Designing a minibinder against the aspartate carbamoyltransferase regulatory chain

The target is the regulatory chain of aspartate carbamoyltransferase, an enzyme of pyrimidine biosynthesis, from a Candidatus Woesearchaeota archaeon.

Target sequence: MSEIKKEIKIPPIKEGIAIDHIPKNHALKVAQILSLGKEEGMVTVGMNLVSPKMKSKDVLKIEGRDLSDSELNKISIIAPDATVSFIKDYKVEEKIKVQLPKKVENIVKCNNPRCITRHQDVSTRFHVVNKKPLKLRCHYCEKNLLGDEIELI

Starting binder, 66 residues: DEKIFVLTFYTYGDGNAKIFLYFRINKGKSEVKKIELPKVPVDEAIKILEKFYELFKKNKDFEEID

A model of the two together, with the target as the first chain:
Amino acid sequence: MSEIKKEIKIPPIKEGIAIDHIPKNHALKVAQILSLGKEEGMVTVGMNLVSPKMKSKDVLKIEGRDLSDSELNKISIIAPDATVSFIKDYKVEEKIKVQLPKKVENIVKCNNPRCITRHQDVSTRFHVVNKKPLKLRCHYCEKNLLGDEIELI
Amino acid sequence: DEKIFVLTFYTYGDGNAKIFLYFRINKGKSEVKKIELPKVPVDEAIKILEKFYELFKKNKDFEEID
């Protein structure tokens, strides 16, 4: 079947964000971690779109929203190749590619039952060992988390 | 072979949202149905969309509309 049909009628937005290159089946998770509800406007989720770069992808478009650095870091864990377009006056004002931070703090759970972060009030910290595939190492217990093992707080 | 889906909801700025579902019924036809659901908290709206998405993936009678 063809790539995204031009006939999909998603109205243009005056101001907000568009998040592209989300791995398929992950756009609703991205929407959830952004804690939506303060903005007023349409949120559009495109699922299983054709992508030359990724084979398939999801997209998320949110009217009336900006993103903090903390939110960009959360997005980078779920969608490390995502691009974010910031829209003003119906035009893309800025386009960035998300970047994995060197340290991932208070974003990912450690699943080692012996880790201090599971027994004490200590925020989780991970180092990015590898981007593709995504591999994180816990700062405290040094356990590695890969792909599907990575669970956001 | 995978289906493309466009799911939309409107956020009211007070923590609530309204879901809009758009369907094409009778594959290859231009008949479109729009289903609006009651206003709910945004987190509940996202959970509802997740459930509908899983059902839509399995159901051949519904297609994304353009």

The site centers on a target strand running from Glu40 to Leu49, with the preceding loop from Leu36 to Glu39 and a helix bearing Leu28, Ala31 and Gln32. The binder's first strand pairs with the target strand, while its helix lies against the target helix.

Every structure and binding outcome here comes from computation, with nothing measured. Each variant is compared with the baseline, the best design up to that point. Residues belong to the binder unless marked as the target's.

1. What follows from asparagine in place of Phe9 and glutamine in place of Glu50? Phe9, on the first strand, touches target Leu36 and Val43; Glu50, on the helix, touches target Leu28. Prediction: a loss, so the starting design remains the baseline. Gln50 still meets target Leu28, but Asn9 keeps only its backbone hydrogen bond to target Val43, and the binder moves. A small polar side chain probably covers this hydrophobic patch poorly, though neither change is tested alone.

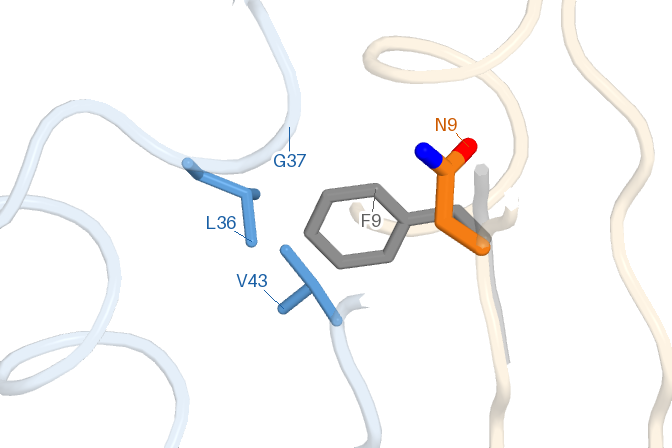
Asparagine in place of Phe9 near target Leu36, Gly37 and Val43, with the old side chain gray, the new one orange and target residues blue. Each close-up shows one of several predicted models, with close polar atoms joined by dashes; only those that persist from model to model count as bonds in the text.

2. How does the binder fare with valine in place of Ile4, phenylalanine in place of Leu7 and isoleucine in place of Thr8? On the first strand, Ile4 only grazes the target, Leu7 pairs with the backbone of target Val45, and Thr8 touches target Thr44. Prediction: the variant comes out ahead and becomes the baseline. Val4 meets target Leu49, Phe7 adds side-chain contact with target Val45 and Met47, and Ile8 leans on target Met42. Broader hydrophobic coverage plausibly outweighs a lost hydrogen bond between Tyr53 and target Asn48, but the changes share the credit.

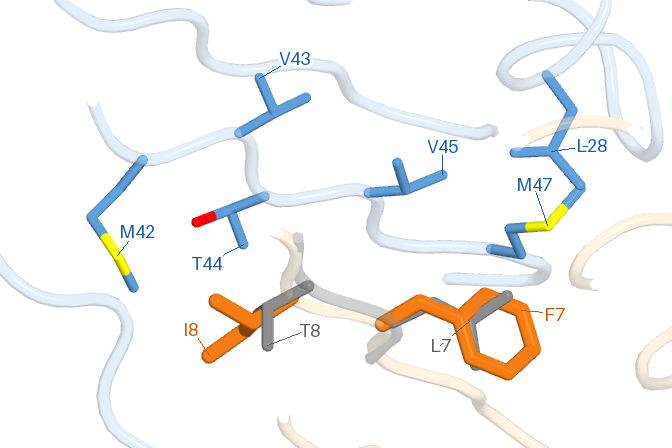
Phenylalanine in place of Leu7 and isoleucine in place of Thr8, with target Met42, Thr44, Val45 and Met47 among the residues drawn.

3. What does tyrosine in place of Phe5 do? This first-strand residue pairs with the backbone of target Met47. Prediction: the change is beneficial, and Tyr5 is carried forward. The pairing persists, and Ile46 gains contact with target Leu28. The added hydroxyl has no evident target partner, so any effect may be indirect.

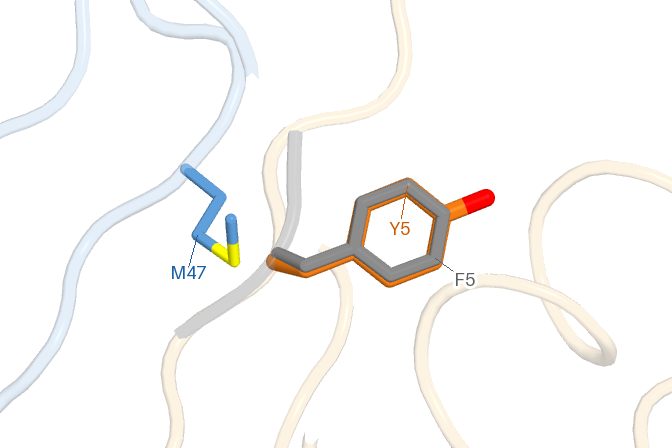
Tyrosine in place of Phe5 beside target Met47.

4. Does aspartate in place of Glu31 matter? Glu31, on the third strand, has no lasting contact with the target. Prediction: the change is neutral, and the baseline keeps Glu31. Aspartate finds no steady partner either, and it preserves the charge, which probably explains the indifference.

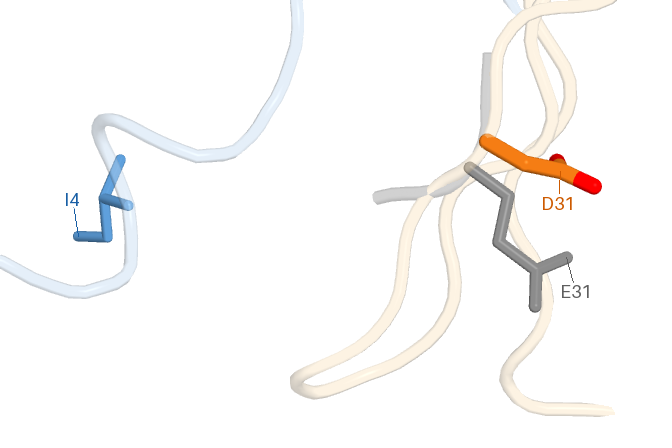
Aspartate in place of Glu31, shown with target Ile4.

5. What about isoleucine in place of Tyr5 and leucine in place of Tyr12? Tyr5 pairs with target Met47, while Tyr12, in a loop, brushes target Glu39 and Glu40. Prediction: affinity decreases, and both tyrosines stay. Ile5 adds side-chain contact with target Met47, and Leu12 remains peripheral. However, Tyr10 loses its hydrogen bond to target Glu40 and its contact with target Gly41, which may cost more than the new packing returns.

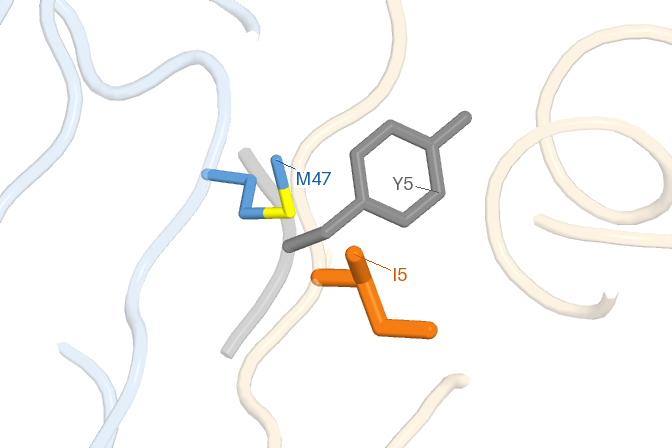
Isoleucine in place of Tyr5 beside target Met47.

6. What is the effect of tyrosine in place of Phe7, isoleucine in place of Tyr53 and aspartate in place of Glu63? Phe7 lies against target Val45 and Met47. Tyr53, on the helix, touches target Met47 and hydrogen-bonds to target Asn25; Glu63 is a loop residue without a steady partner. Prediction: a large loss, and none is kept. Tyr7 gives up side-chain contact with target Val45, Ile53 trades target Asn25 for Leu28, and the binder sits differently. A hydroxyl in a hydrophobic spot and a missing hydrogen bond are both plausible causes.

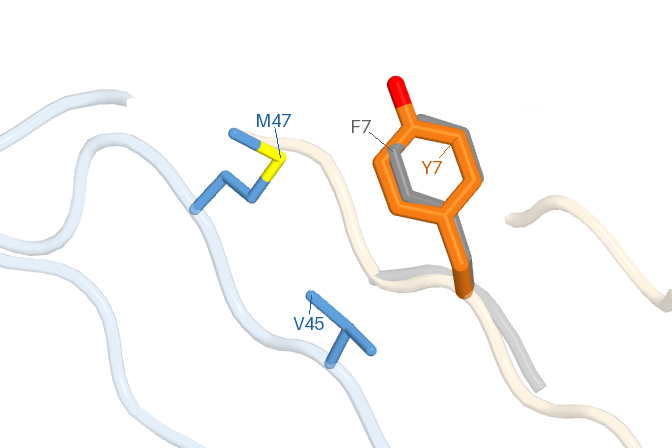
Tyrosine in place of Phe7 near target Val45 and Met47.

7. Next, what comes of phenylalanine in place of Tyr5, proline in place of Thr11 and asparagine in place of Asp66? Tyr5 pairs with target Met47. Thr11, ending the first strand, hydrogen-bonds to the backbone of target Glu39 and Gly41, while terminal Asp66 has no regular partner. Prediction: the variant falls far behind and is set aside. Phe5 adds contact with target Met47, but Pro11 merely touches target Gly41, and the binder is displaced. Proline lacks both a hydroxyl and a backbone NH, making it the likeliest cause.

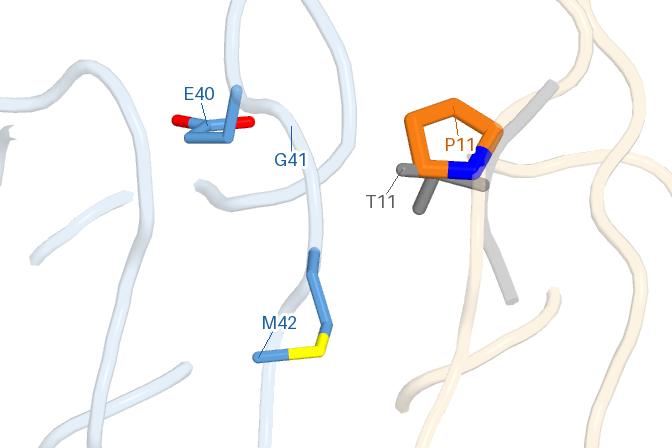
Proline in place of Thr11 near target Glu40, Gly41 and Met42, with the old binder overlaid on the new pose.

8. How do alanine in place of Tyr12 and glycine in place of Ser30 affect the design? Tyr12 skims target Glu39 and Glu40. Ser30, on the third strand, hydrogen-bonds to the backbone of target Lys6 and touches target Ile8. Prediction: the pair is strongly unfavorable, leaving the baseline unchanged. Gly30 loses those contacts, the binder repositions, and the bonds from Tyr10 to target Glu40 and Gly13 to target Glu39 disappear. Glycine may loosen the sheet, or Tyr12 may support its loop.

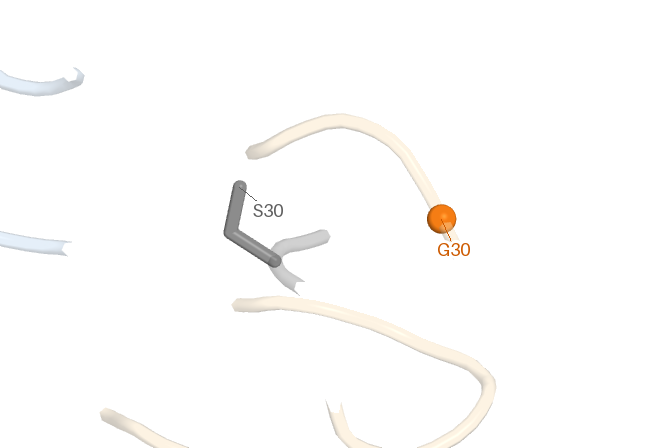
Glycine in place of Ser30, with the old binder overlaid on the new pose and no target residue near enough to draw.

9. What happens with tryptophan in place of Tyr53? The tyrosine hydrogen-bonds to target Asn25 and rests against target Met47. Prediction: the change is deleterious, and Tyr53 stays. Tryptophan makes the same contacts, but Phe20 parts from target Met42 and Ile46 from target Leu28. The larger ring may disturb how the binder settles.

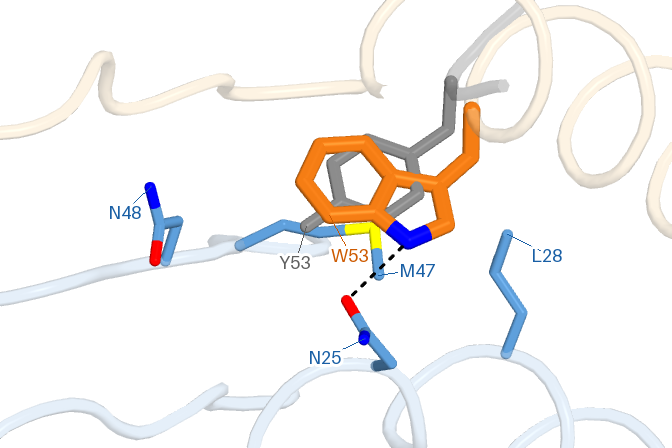
Tryptophan in place of Tyr53 among target Asn25, Leu28, Met47 and Asn48.

10. Where do arginine in place of Phe9, leucine in place of Phe20 and valine in place of Glu50 lead? Phe9 touches target Leu36 and Val43, Phe20 on the second strand meets target Met42, and Glu50 contacts target Leu28. Prediction: affinity decreases sharply, and the baseline stands. Arg9 bonds to the backbone of target Glu39 but leaves target Leu36. The binder shifts, Leu20 makes no steady contact, and Val50 hardly reaches the target. Charge in a hydrophobic patch is a reasonable, though unisolated, explanation.

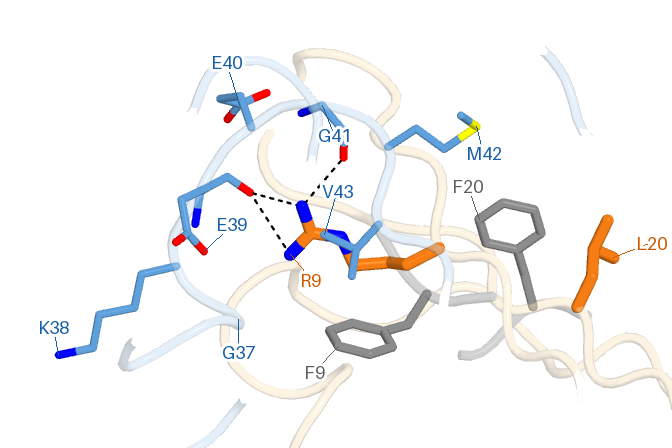
Arginine in place of Phe9 and leucine in place of Phe20, with target Gly37 through Val43.

11. And aspartate in place of Glu2 with leucine in place of Phe20? Glu2, in the opening loop, has no steady partner in this baseline; Phe20 touches target Met42. Prediction: a gain, and this variant is the new baseline. Asp2 grazes target Asn48, Leu20 holds on to target Met42, and Ile25 gains contact with target Ile8. A smaller residue may let the sheet settle closer, although either change could be responsible. Leu20 thus need not share the blame in variant 10.

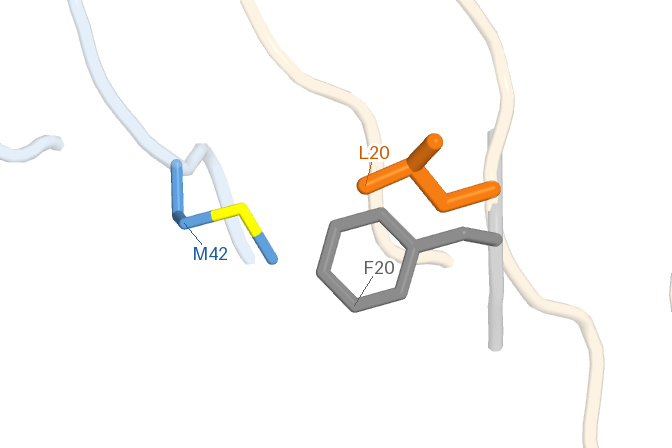
Leucine in place of Phe20 beside target Met42.

12. On this baseline, what does tryptophan in place of Tyr53 do? Tyr53 still engages target Asn25 and Met47. Prediction: the variant comes out far behind and is dropped. Trp53 retains both partners and the hydrogen bond, so the contacts do not explain the result.

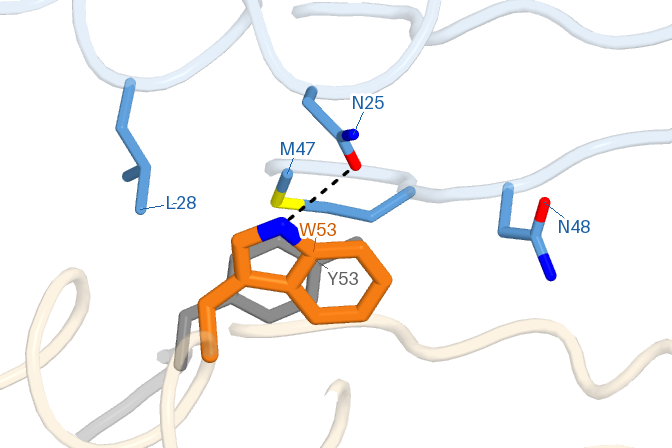
Tryptophan in place of Tyr53, surrounded by target Asn25, Leu28, Met47 and Asn48.

13. What does proline in place of Thr11 do by itself? Thr11 hydrogen-bonds to the backbone of target Glu39 and Gly41. Prediction: the change is strongly deleterious, and Thr11 is retained. Those bonds vanish, the binder moves, and Tyr10 lets go of target Glu40 and Gly41. Proline alone suffices for a large predicted loss, probably by breaking this end of the strand pairing.

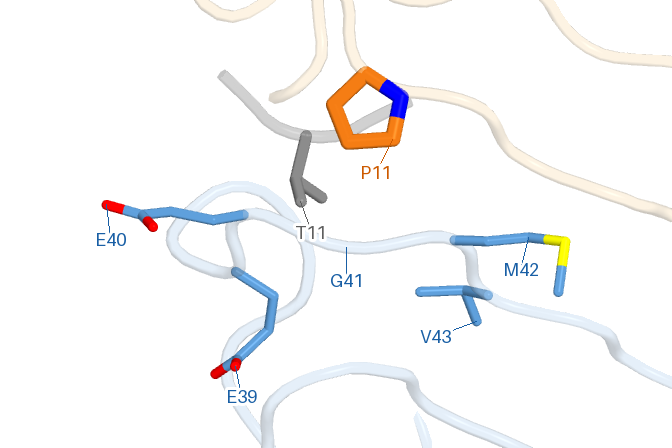
Proline in place of Thr11 along target Glu39 through Val43.

14. What results from glutamate in place of Ile19, valine in place of Ile46 and tryptophan in place of Tyr53? Ile19, on the second strand, has no steady target contact. Ile46, on the helix, touches target Leu28, Ala31 and Gln32, and Tyr53 meets target Asn25 and Met47. Prediction: a large loss, with nothing carried forward. Val46 reaches only target Gln32, Phe9 leaves target Leu36, and Leu20 leaves target Met42. Thinner packing may contribute, but Trp53 alone already gives a large predicted loss.

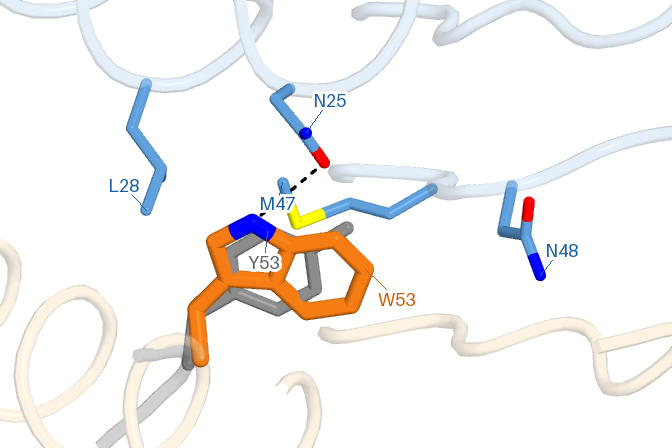
Tryptophan in place of Tyr53, drawn with target Asn25, Leu28, Met47 and Asn48.

15. How does the design respond to alanine in place of Val4, methionine in place of Leu49 and alanine in place of Tyr53? Val4 touches target Leu49, the binder's own Leu49 on the helix touches target Leu28, and Tyr53 engages target Asn25 and Met47. Prediction: the set is unfavorable, and the baseline holds. Ala4 and Met49 keep their partners, but Ala53 loses target Asn25. That missing contact and hydrogen bond may outweigh a new salt bridge between Asp2 and target Lys24.

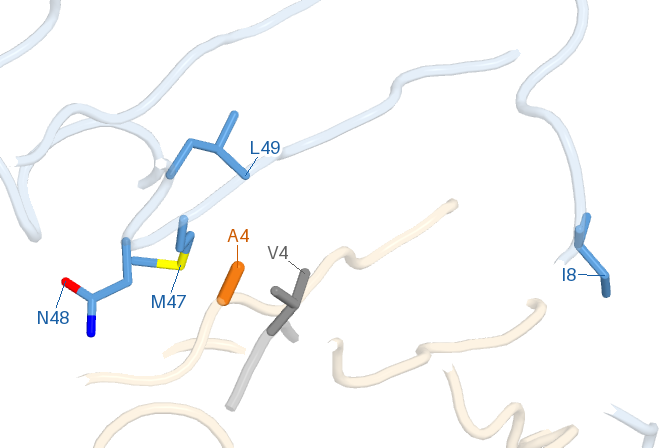
Alanine in place of Val4 near target Ile8, Met47, Asn48 and Leu49.

16. What of arginine in place of Ile46? The isoleucine nestles against target Leu28, Ala31 and Gln32. Prediction: affinity decreases, so Ile46 stays. Arginine abandons these residues and hydrogen-bonds to the backbone of target Leu36, while the binder changes position. A long, charged side chain seems a poor match for this largely hydrophobic helix face.

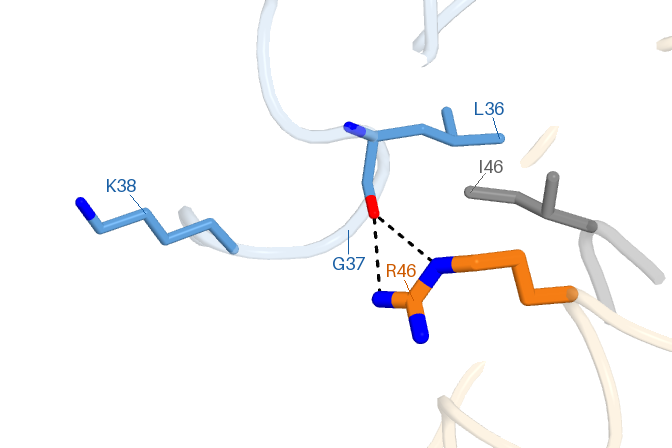
Arginine in place of Ile46 near target Leu36, Gly37 and Lys38, with the old binder overlaid on the new pose.

17. What is the effect of tryptophan in place of Phe9? Phe9 bridges target Leu36 and Val43. Prediction: the variant comes out behind, and Phe9 is kept. Trp9 retains target Val43 but exchanges target Leu36 for Val45, and Ile46 loses target Leu28. Every replacement tried at position 9 gives up target Leu36, suggesting that shape matters alongside hydrophobicity.

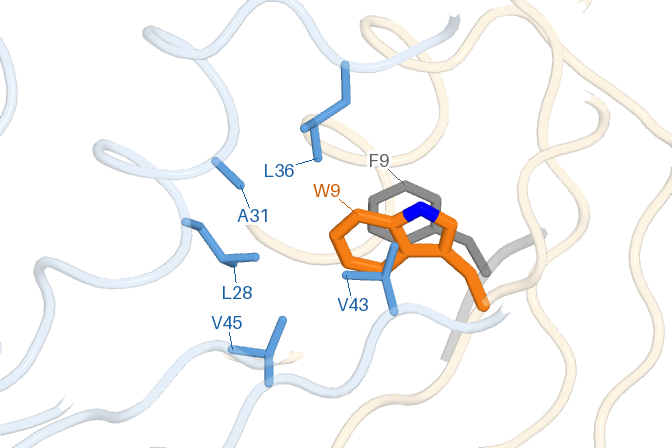
Tryptophan in place of Phe9 among target Leu28, Ala31, Leu36, Val43 and Val45.

The best design overall is variant 11, a large predicted gain over the start, with a confidently modelled interface. It carries forward Asp2, Val4, Tyr5, Phe7, Ile8 and Leu20.

Final sequence: DDKVYVFIFYTYGDGNAKILLYFRINKGKSEVKKIELPKVPVDEAIKILEKFYELFKKNKDFEEID

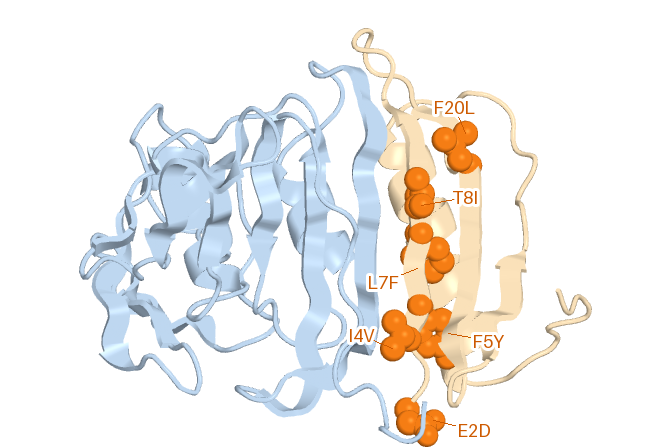
The final complex, with the target pale blue, the binder pale orange and side chains that differ from the start as orange spheres.

Against this target, the predictions favor an unbroken binder strand, with positions 5, 7, 9 and 11 paired to target Met47, Val45, Val43 and Gly41. Tyrosine is preferred at 5, phenylalanine at 9, and hydrogen-bonding threonine at 11. Hydrophobic Val4, Phe7 and Ile8 are favored as a group, with Leu20 helping to cover target Met42. Tyr10 is never itself changed, but every variant that loses its hydrogen bond to target Glu40 is predicted to bind less well.

On the binder helix, the predictions favor isoleucine at 46 against target Leu28, Ala31 and Gln32, and tyrosine at 53 reaching target Asn25 and Met47. They disfavor proline at 11, arginine at 46 and tryptophan at 9 or 53. On the weaker evidence of combined changes, they also argue against polar or charged residues at 9 and against trimming Tyr12, Ser30 or Tyr53.